Client: Which surface of my target, a gluconokinase from Gammaproteobacteria, does this minibinder cover?
Target sequence: MSDTKKIHHVFILMGVSGSGKSAVARGIAQKTGAAFLDGDFLHPRANINKMSDGHALNDSDRLPWLKALSDAIFAMQRTNSVSLIVCSALKKKYRDILRNGNQHSVIFLS
Starting binder: SNKEAREAYVDKLVDELGVKDKKKRKRIRRKLMEKLKDYNFGPGLDEASLSLDTIEVIISELR

This is the structural model for those sequences.
């Protein structure tokens, strides 16, 4: 078994989702062959409904979303050499959650 | 100083990219230093704000 594997990268582009920049990021993914995902799409229905009603999410609301995003990072790095995920801004404690279990694959960019 | 913060951020990012070829590492480092030349690092930054053009450069070097 060969263990000379390349590191597969997942770039998290923070503060991009829901803006004109998300279309540019998708275009970069298409041009470069990187996989693309809008990470805010991974919110559970309860969060989507709460935001639709004009309410801010708290940390407890975000935990299931962060878990789903962490699983997506893990899955994408296993199947793609480079991936781009766009999402809303992430404070440091959320970024630390996402790094746990994905240490050498995930890179946060804003 | 702002230059020192830029160097620290770039060196951290290049290390995270895991590129082993020394010539490629130097090239990526040089391009990132230039792209961040006018960036103003604030206190406590884990990340820099990178333009999408800079991100495309990084991805192109990794292919």
């Amino acid at each position: 078994m060969s263990d000379t594997k390349k590191i597969h990268h997942v770039f998290i582009l923070m503060g991009v989702s829901g803006s004109g920049k998300s279309a540019v990021a998708r275009g970069i993914a298409q041009k470069t062959g990187a996989a693309f995902l809008d990470g805010d799409f991974l919110h559970p229905r309860a969060n989507i409904n709460k935001m639709s009603d004009g309410h801010a999410l708290n940390d407890s609301d975000r935990l299931p979303w962060l878990k789903a995003l962490s699983d997506a990072i893990f899955a994408m790095q296993r199947t793609n050499s480079v991936s781009l995920i766009v999402c809303s801004a992430l404070k440091k404690k959320y970024r630390d959650i996402l790094r746990n279990g994905n240490q050498h694959s995930v890179i946060f960019l804003s | 100083s702002n230059k020192e913060a830029r160097e620290a951020y770039v060196d951290k990012l290049v290390d995270e990219l895991g590129v082993k070829d020394k010539k490629k590492r130097k090239r990526i480092r040089r391009k990132l230093m230039e792209k961040l030349k006018d960036y103003n690092f604030g206190p406590g930054l884990d990340e820099a704000s990178l333009s999408l053009d800079t991100i495309e450069v990084i991805i192109s070097e990794l292919r």

Consultant: It covers a largely hydrophobic patch, formed by target strands carrying His9, Phe11, Leu84, Ile107 and Leu109 and a helix running from Lys21 to Thr32. The binder's third helix makes most contacts, helped by its first. All structures and binding effects here are computed, not measured, and may be mistaken.

Client: Taking the start as the reference, what does p.Leu13Val + p.Leu52Asp do to the binder?

Consultant: Predicted affinity is lower, with no reliable pose. Binder Leu13 only grazed target Ile107, but Leu52 rested against target Lys21 and Val24. A charge in that greasy contact is plausibly costly, though either mutation could be responsible.

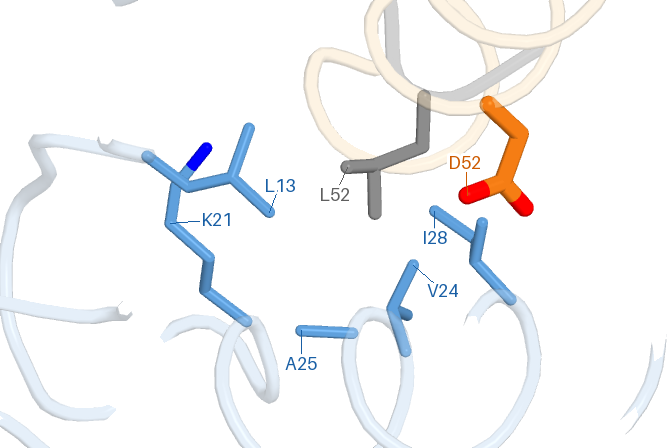
p.Leu52Asp near target Lys21, Val24 and Ile28, with the old side chain gray, the new one orange and target residues blue. Dashes in these pictures mark polar contacts in a single prediction; the text follows the consensus of the predictions, so the two can differ.

Client: And p.Leu52Val + p.Leu62His?

Consultant: The modelled interaction is about unchanged, so the reference stays. Val52 trades target Lys21 and Val24 for Ile28. His62 keeps leucine's contacts with target His9 and Phe11, adds Val82, and hydrogen-bonds to His9 and the Ser81 backbone. Binder Leu17 loses its backbone bond to His9, so gains and losses may cancel.

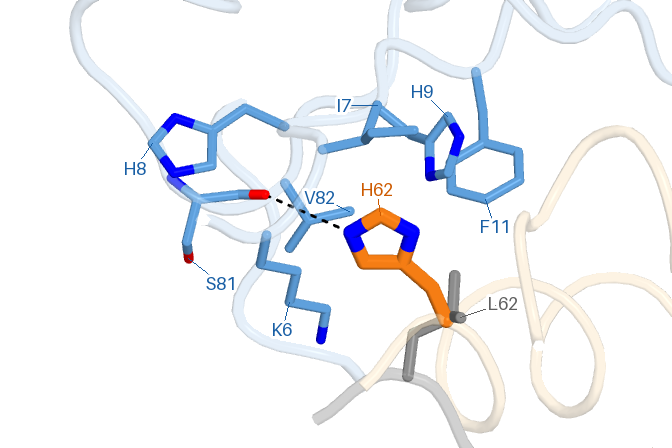
p.Leu62His beside target His9, Phe11, Ser81 and Val82.

Client: What about p.Leu17Asp + p.Leu62Ala?

Consultant: This design is less likely to bind, by the model, and has no dependable placement. Both leucines covered target Phe11, with Leu17 also on Ile107 and Leu62 on His9. Charging one and shortening the other probably strips that hydrophobic cover.

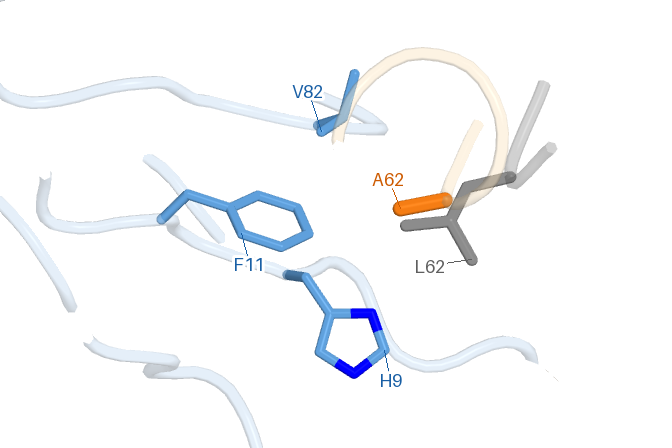
p.Leu62Ala with target His9, Phe11 and Val82.

Client: How does p.Leu17Phe + p.Glu47Ser fare?

Consultant: It is predicted to destabilize the complex, leaving the pose uncertain. Phenylalanine is hydrophobic but may be too bulky for leucine's place against target Phe11 and Ile107. Serine also cannot form Glu47's salt bridge to target Arg95.

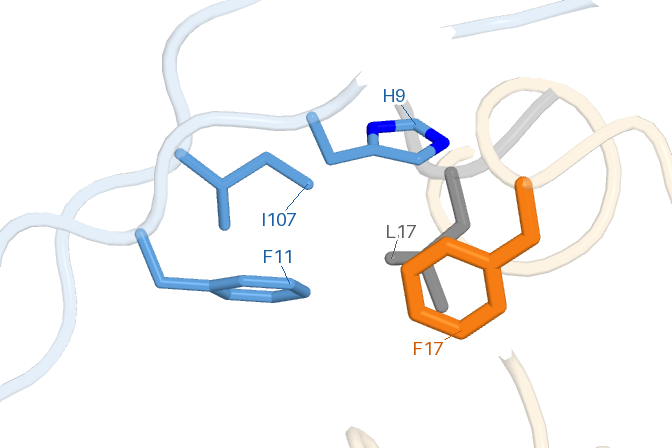
p.Leu17Phe facing target His9, Phe11 and Ile107.

Client: And p.Glu16His + p.Leu17Phe?

Consultant: The modelled interaction gets weaker, and no clear pose emerges. Binder Glu16 merely brushed target Ile107, so suspicion falls on the phenylalanine these two designs share.

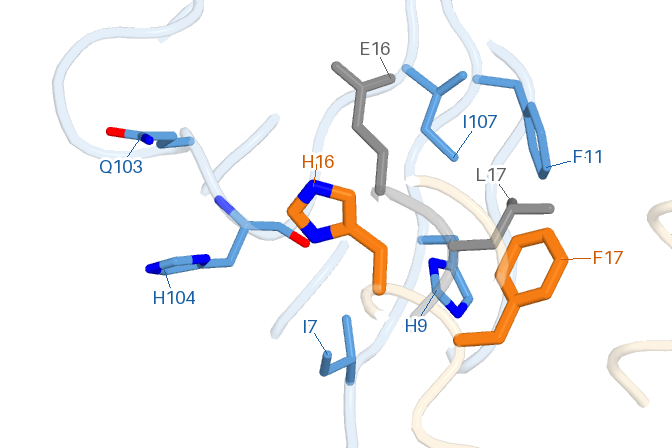
p.Glu16His + p.Leu17Phe near target His9, Phe11, His104 and Ile107.

Client: What comes of p.Leu52Met + p.Arg63Asn?

Consultant: Predicted affinity is higher, making this the reference. Met52 lies along target Val24, Ala25 and Ile28, where leucine met Lys21 and Val24. At the binder's end, Arg63 leaned on target Thr32, whereas Asn63 hydrogen-bonds to its backbone and touches Val82. Either the broader hydrophobic contact or the amide's bond could help.

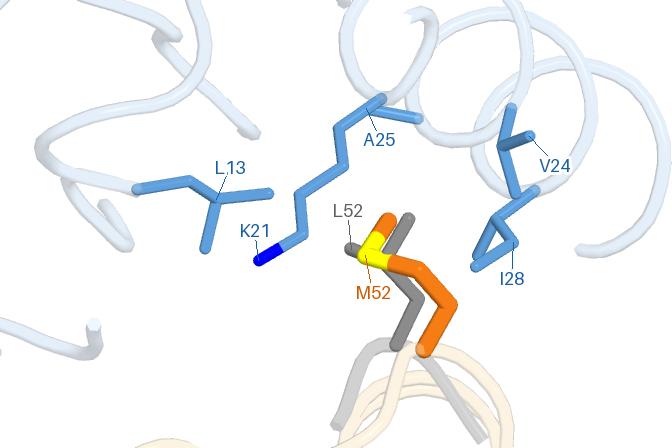
p.Leu52Met against target Lys21, Val24, Ala25 and Ile28.

Client: From there, p.Leu62Met + p.Asn63Trp?

Consultant: The model makes this far less likely to bind and cannot place it with confidence. Tryptophan replaces the small amide bonded to target Thr32 with a bulky ring, while methionine may fit target His9 and Phe11 differently from leucine. Their effects cannot be separated.

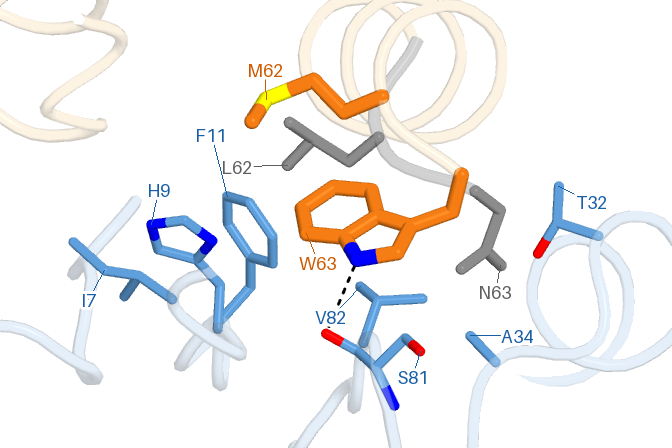
p.Leu62Met + p.Asn63Trp near target His9, Phe11, Thr32 and Val82.

Client: What about p.Leu17Phe + p.Glu56Ala?

Consultant: Predicted affinity is much lower, without a trustworthy pose. Alanine gives up Glu56's salt bridge to target Lys31 and its packing on Ile28. Still, Phe17 now accompanies a loss with three different partners, suggesting that the ring fits poorly beside target Phe11.

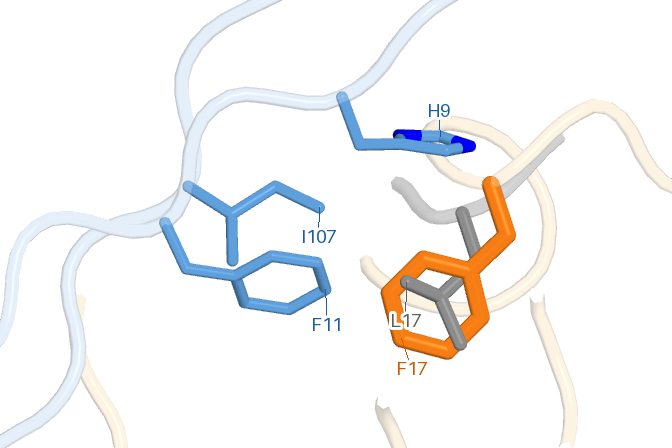
p.Leu17Phe beside target His9, Phe11 and Ile107.

Client: And p.Glu16Ala + p.Met52Leu?

Consultant: The pair is predicted to stabilize the complex and becomes the reference. Leu52 keeps methionine's contacts with target Val24, Ala25 and Ile28, while Ala16 retains little of glutamate's contact with Ile107. Binder Ile55 gains target Phe11, Ile28 and Leu109, and binder Leu50 lets go of Leu109 and Ser110. The helix may sit better, but the mutated residues' own contacts don't explain the gain.

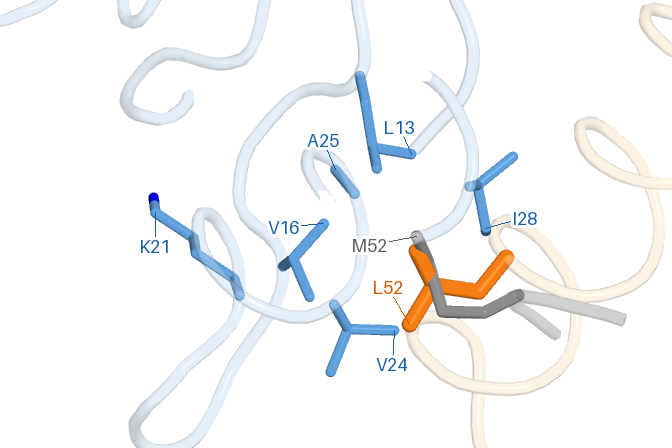
p.Met52Leu with target Val24, Ala25 and Ile28.

Client: What does p.Ala48Glu + p.Ile55Ala do?

Consultant: The modelled interaction gets stronger, so both are carried into the reference. Ala48 skimmed target Val16 and Ser110, and Glu48 only skims Gly15, Ser19 and Lys21, though the lysine could favor an acid nearby. Ala55 surrenders isoleucine's packing on target Phe11, Ile28 and Leu109, while binder Ser51 settles onto Leu109 and Ser110. A smaller side chain might let the helix approach more closely, but neither mutation is tested alone.

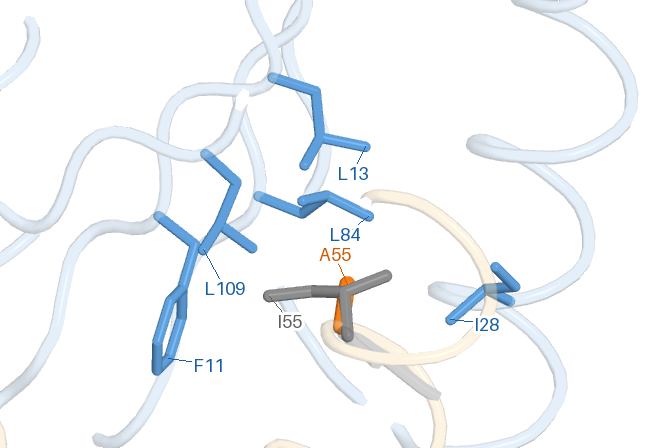
p.Ile55Ala among target Phe11, Leu13, Ile28 and Leu109.

Client: And p.Ser51Asp by itself?

Consultant: It is predicted to destabilize the complex severely. Serine nestled against target Leu109 and Ser110, whereas aspartate hardly reaches Ser110, and binder Leu13 also loses Leu109. A larger, charged group probably cannot shed its water beside that leucine.

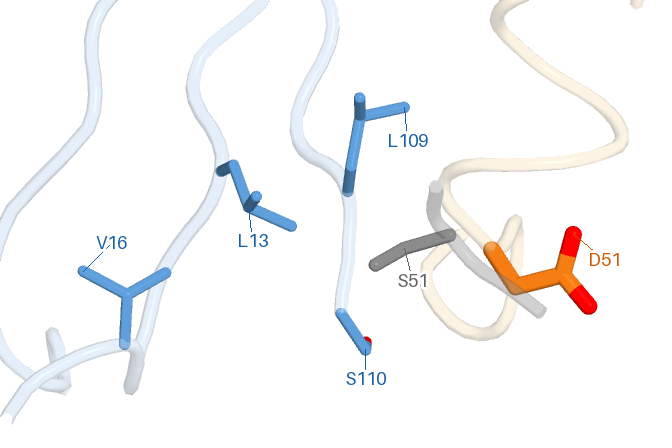
p.Ser51Asp near target Leu109 and Ser110.

Client: How about p.Ala16Tyr + p.Glu48Gln?

Consultant: Predicted affinity is far lower. Tyr16 does more than alanine, lying against target His104 and Ile107 and hydrogen-bonding to the Val106 backbone, while Gln48 makes no lasting contact. The binder shifts, pulling its Leu17 off target Phe11 and its Leu13 and Ser51 off Leu109. New contacts at the rim seem not to repay those central losses.

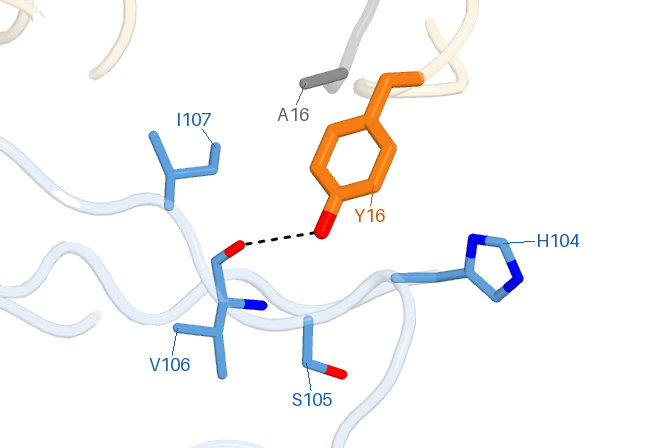
p.Ala16Tyr beside target His104, Val106 and Ile107.

Client: And p.Glu48Arg + p.Asn63Asp?

Consultant: By the model, this is less likely to bind. Arg48 hydrogen-bonds to the target's Gly15 backbone and touches Ser19, but brings positive charge near Lys21. Asp63 loses asparagine's bonds to the target backbone at Thr32 and Gly33, bonding through its own backbone to target Lys6 instead. Aspartate lacks the amide's hydrogen donor, which may matter.

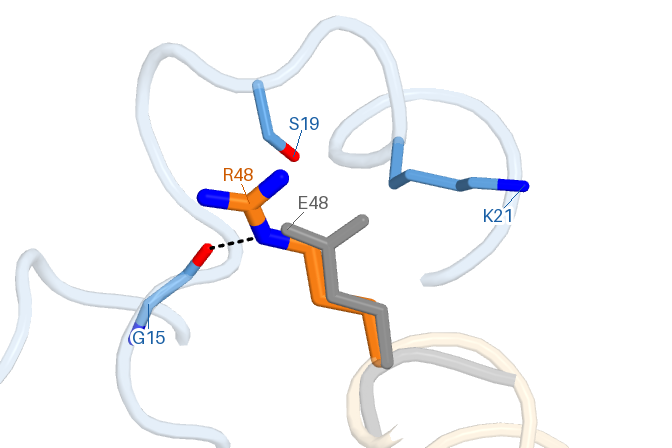
p.Glu48Arg near target Gly15, Ser19 and Lys21.

Client: What of p.Glu48His + p.Glu56Arg?

Consultant: The modelled interaction gets weaker. His48 bonds to the target's Gly15 backbone and sits against Gly15 and Lys21, more contact than glutamate made. Arg56 still touches target Ile28 but forfeits the salt bridge to Lys31. Removing two acids near target lysines is a plausible cause.

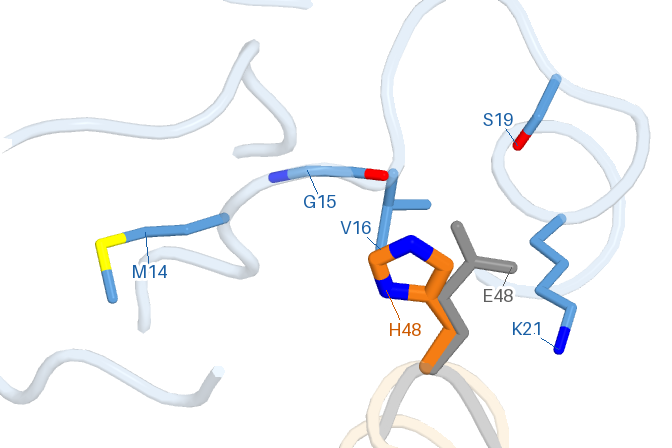
p.Glu48His with target Gly15, Ser19 and Lys21.

Client: And p.Ile58Met?

Consultant: Predicted affinity is higher, and this becomes the reference. Isoleucine touched only target Phe11, while methionine spans Phe11 and Leu109. Its longer, flexible chain apparently suits the space between them.

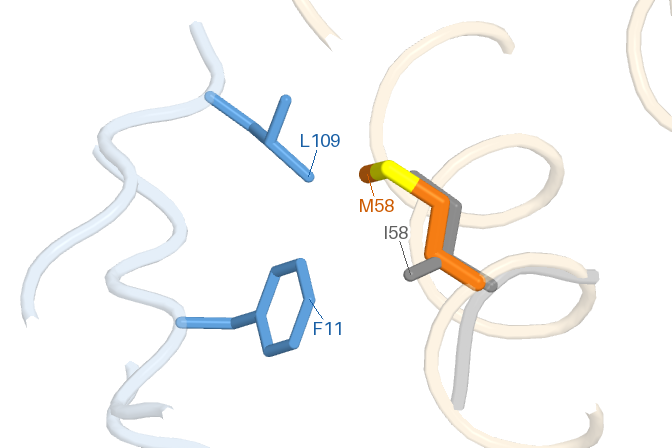
p.Ile58Met with target Phe11 and Leu109.

Client: What does p.Leu52Val do alone?

Consultant: It is predicted to destabilize the complex. Leucine sat against target Lys21, Val24, Ala25 and Ile28, and valine only grazes that area, probably because it is too short. Its earlier neutral showing may reflect compensation by His62 or the different background.

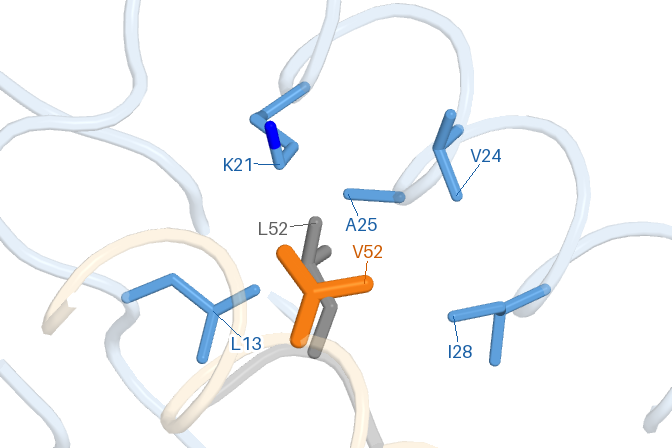
p.Leu52Val facing target Lys21, Val24, Ala25 and Ile28.

Client: And p.Tyr9Arg + p.Ile59Pro?

Consultant: That design is much less likely to bind, by the model, and lacks a credible pose. Binder Tyr9 scarcely met target Leu109, but Ile59 contacted Phe11, Thr32, Val82 and Leu84. Proline would remove much of that packing and could kink the third helix, making it the likelier cause.

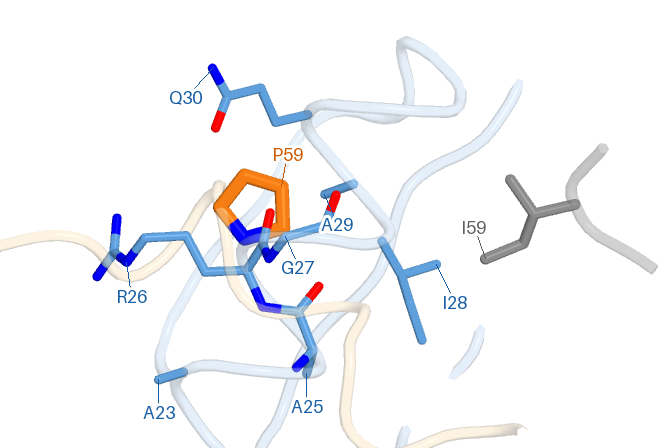
p.Ile59Pro, overlaid on the earlier design's pose, near target Ala25, Ile28 and Ala29.

Client: Which design comes out best overall?

Consultant: The one carrying p.Glu16Ala + p.Ala48Glu + p.Ile55Ala + p.Ile58Met + p.Arg63Asn. Its predicted affinity is far higher than the start's, and its interface is modelled with confidence.
Final binder: SNKEAREAYVDKLVDALGVKDKKKRKRIRRKLMEKLKDYNFGPGLDEESLSLDTAEVMISELN

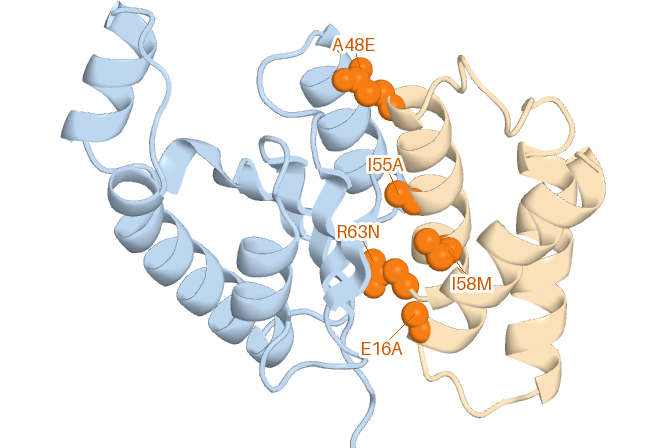
The whole final complex, with the target pale blue, the binder pale orange and side chains that differ from the start as orange spheres.

Client: So what does this target want from a binder?

Consultant: The predictions favor aliphatic side chains over its strands: binder Leu17, Met58, Ile59 and Leu62 around target Phe11, with Met58 also reaching Leu109. Binder position 52 needs the reach of leucine or methionine along target Val24, Ala25 and Ile28. Small residues at binder positions 16, 51 and 55 accompany the best result, though only Ser51 is tested alone. At the edges, the model favors binder acids Glu48 and Glu56 near target Lys21 and Lys31, and Asn63 bonding to the target backbone at Thr32 and Gly33.

Avoid aspartate at binder position 51 and valine at 52. On evidence from paired mutations, also avoid aspartate at 17 or 52, phenylalanine at 17, proline at 59, and bulky rings at 16 or 63.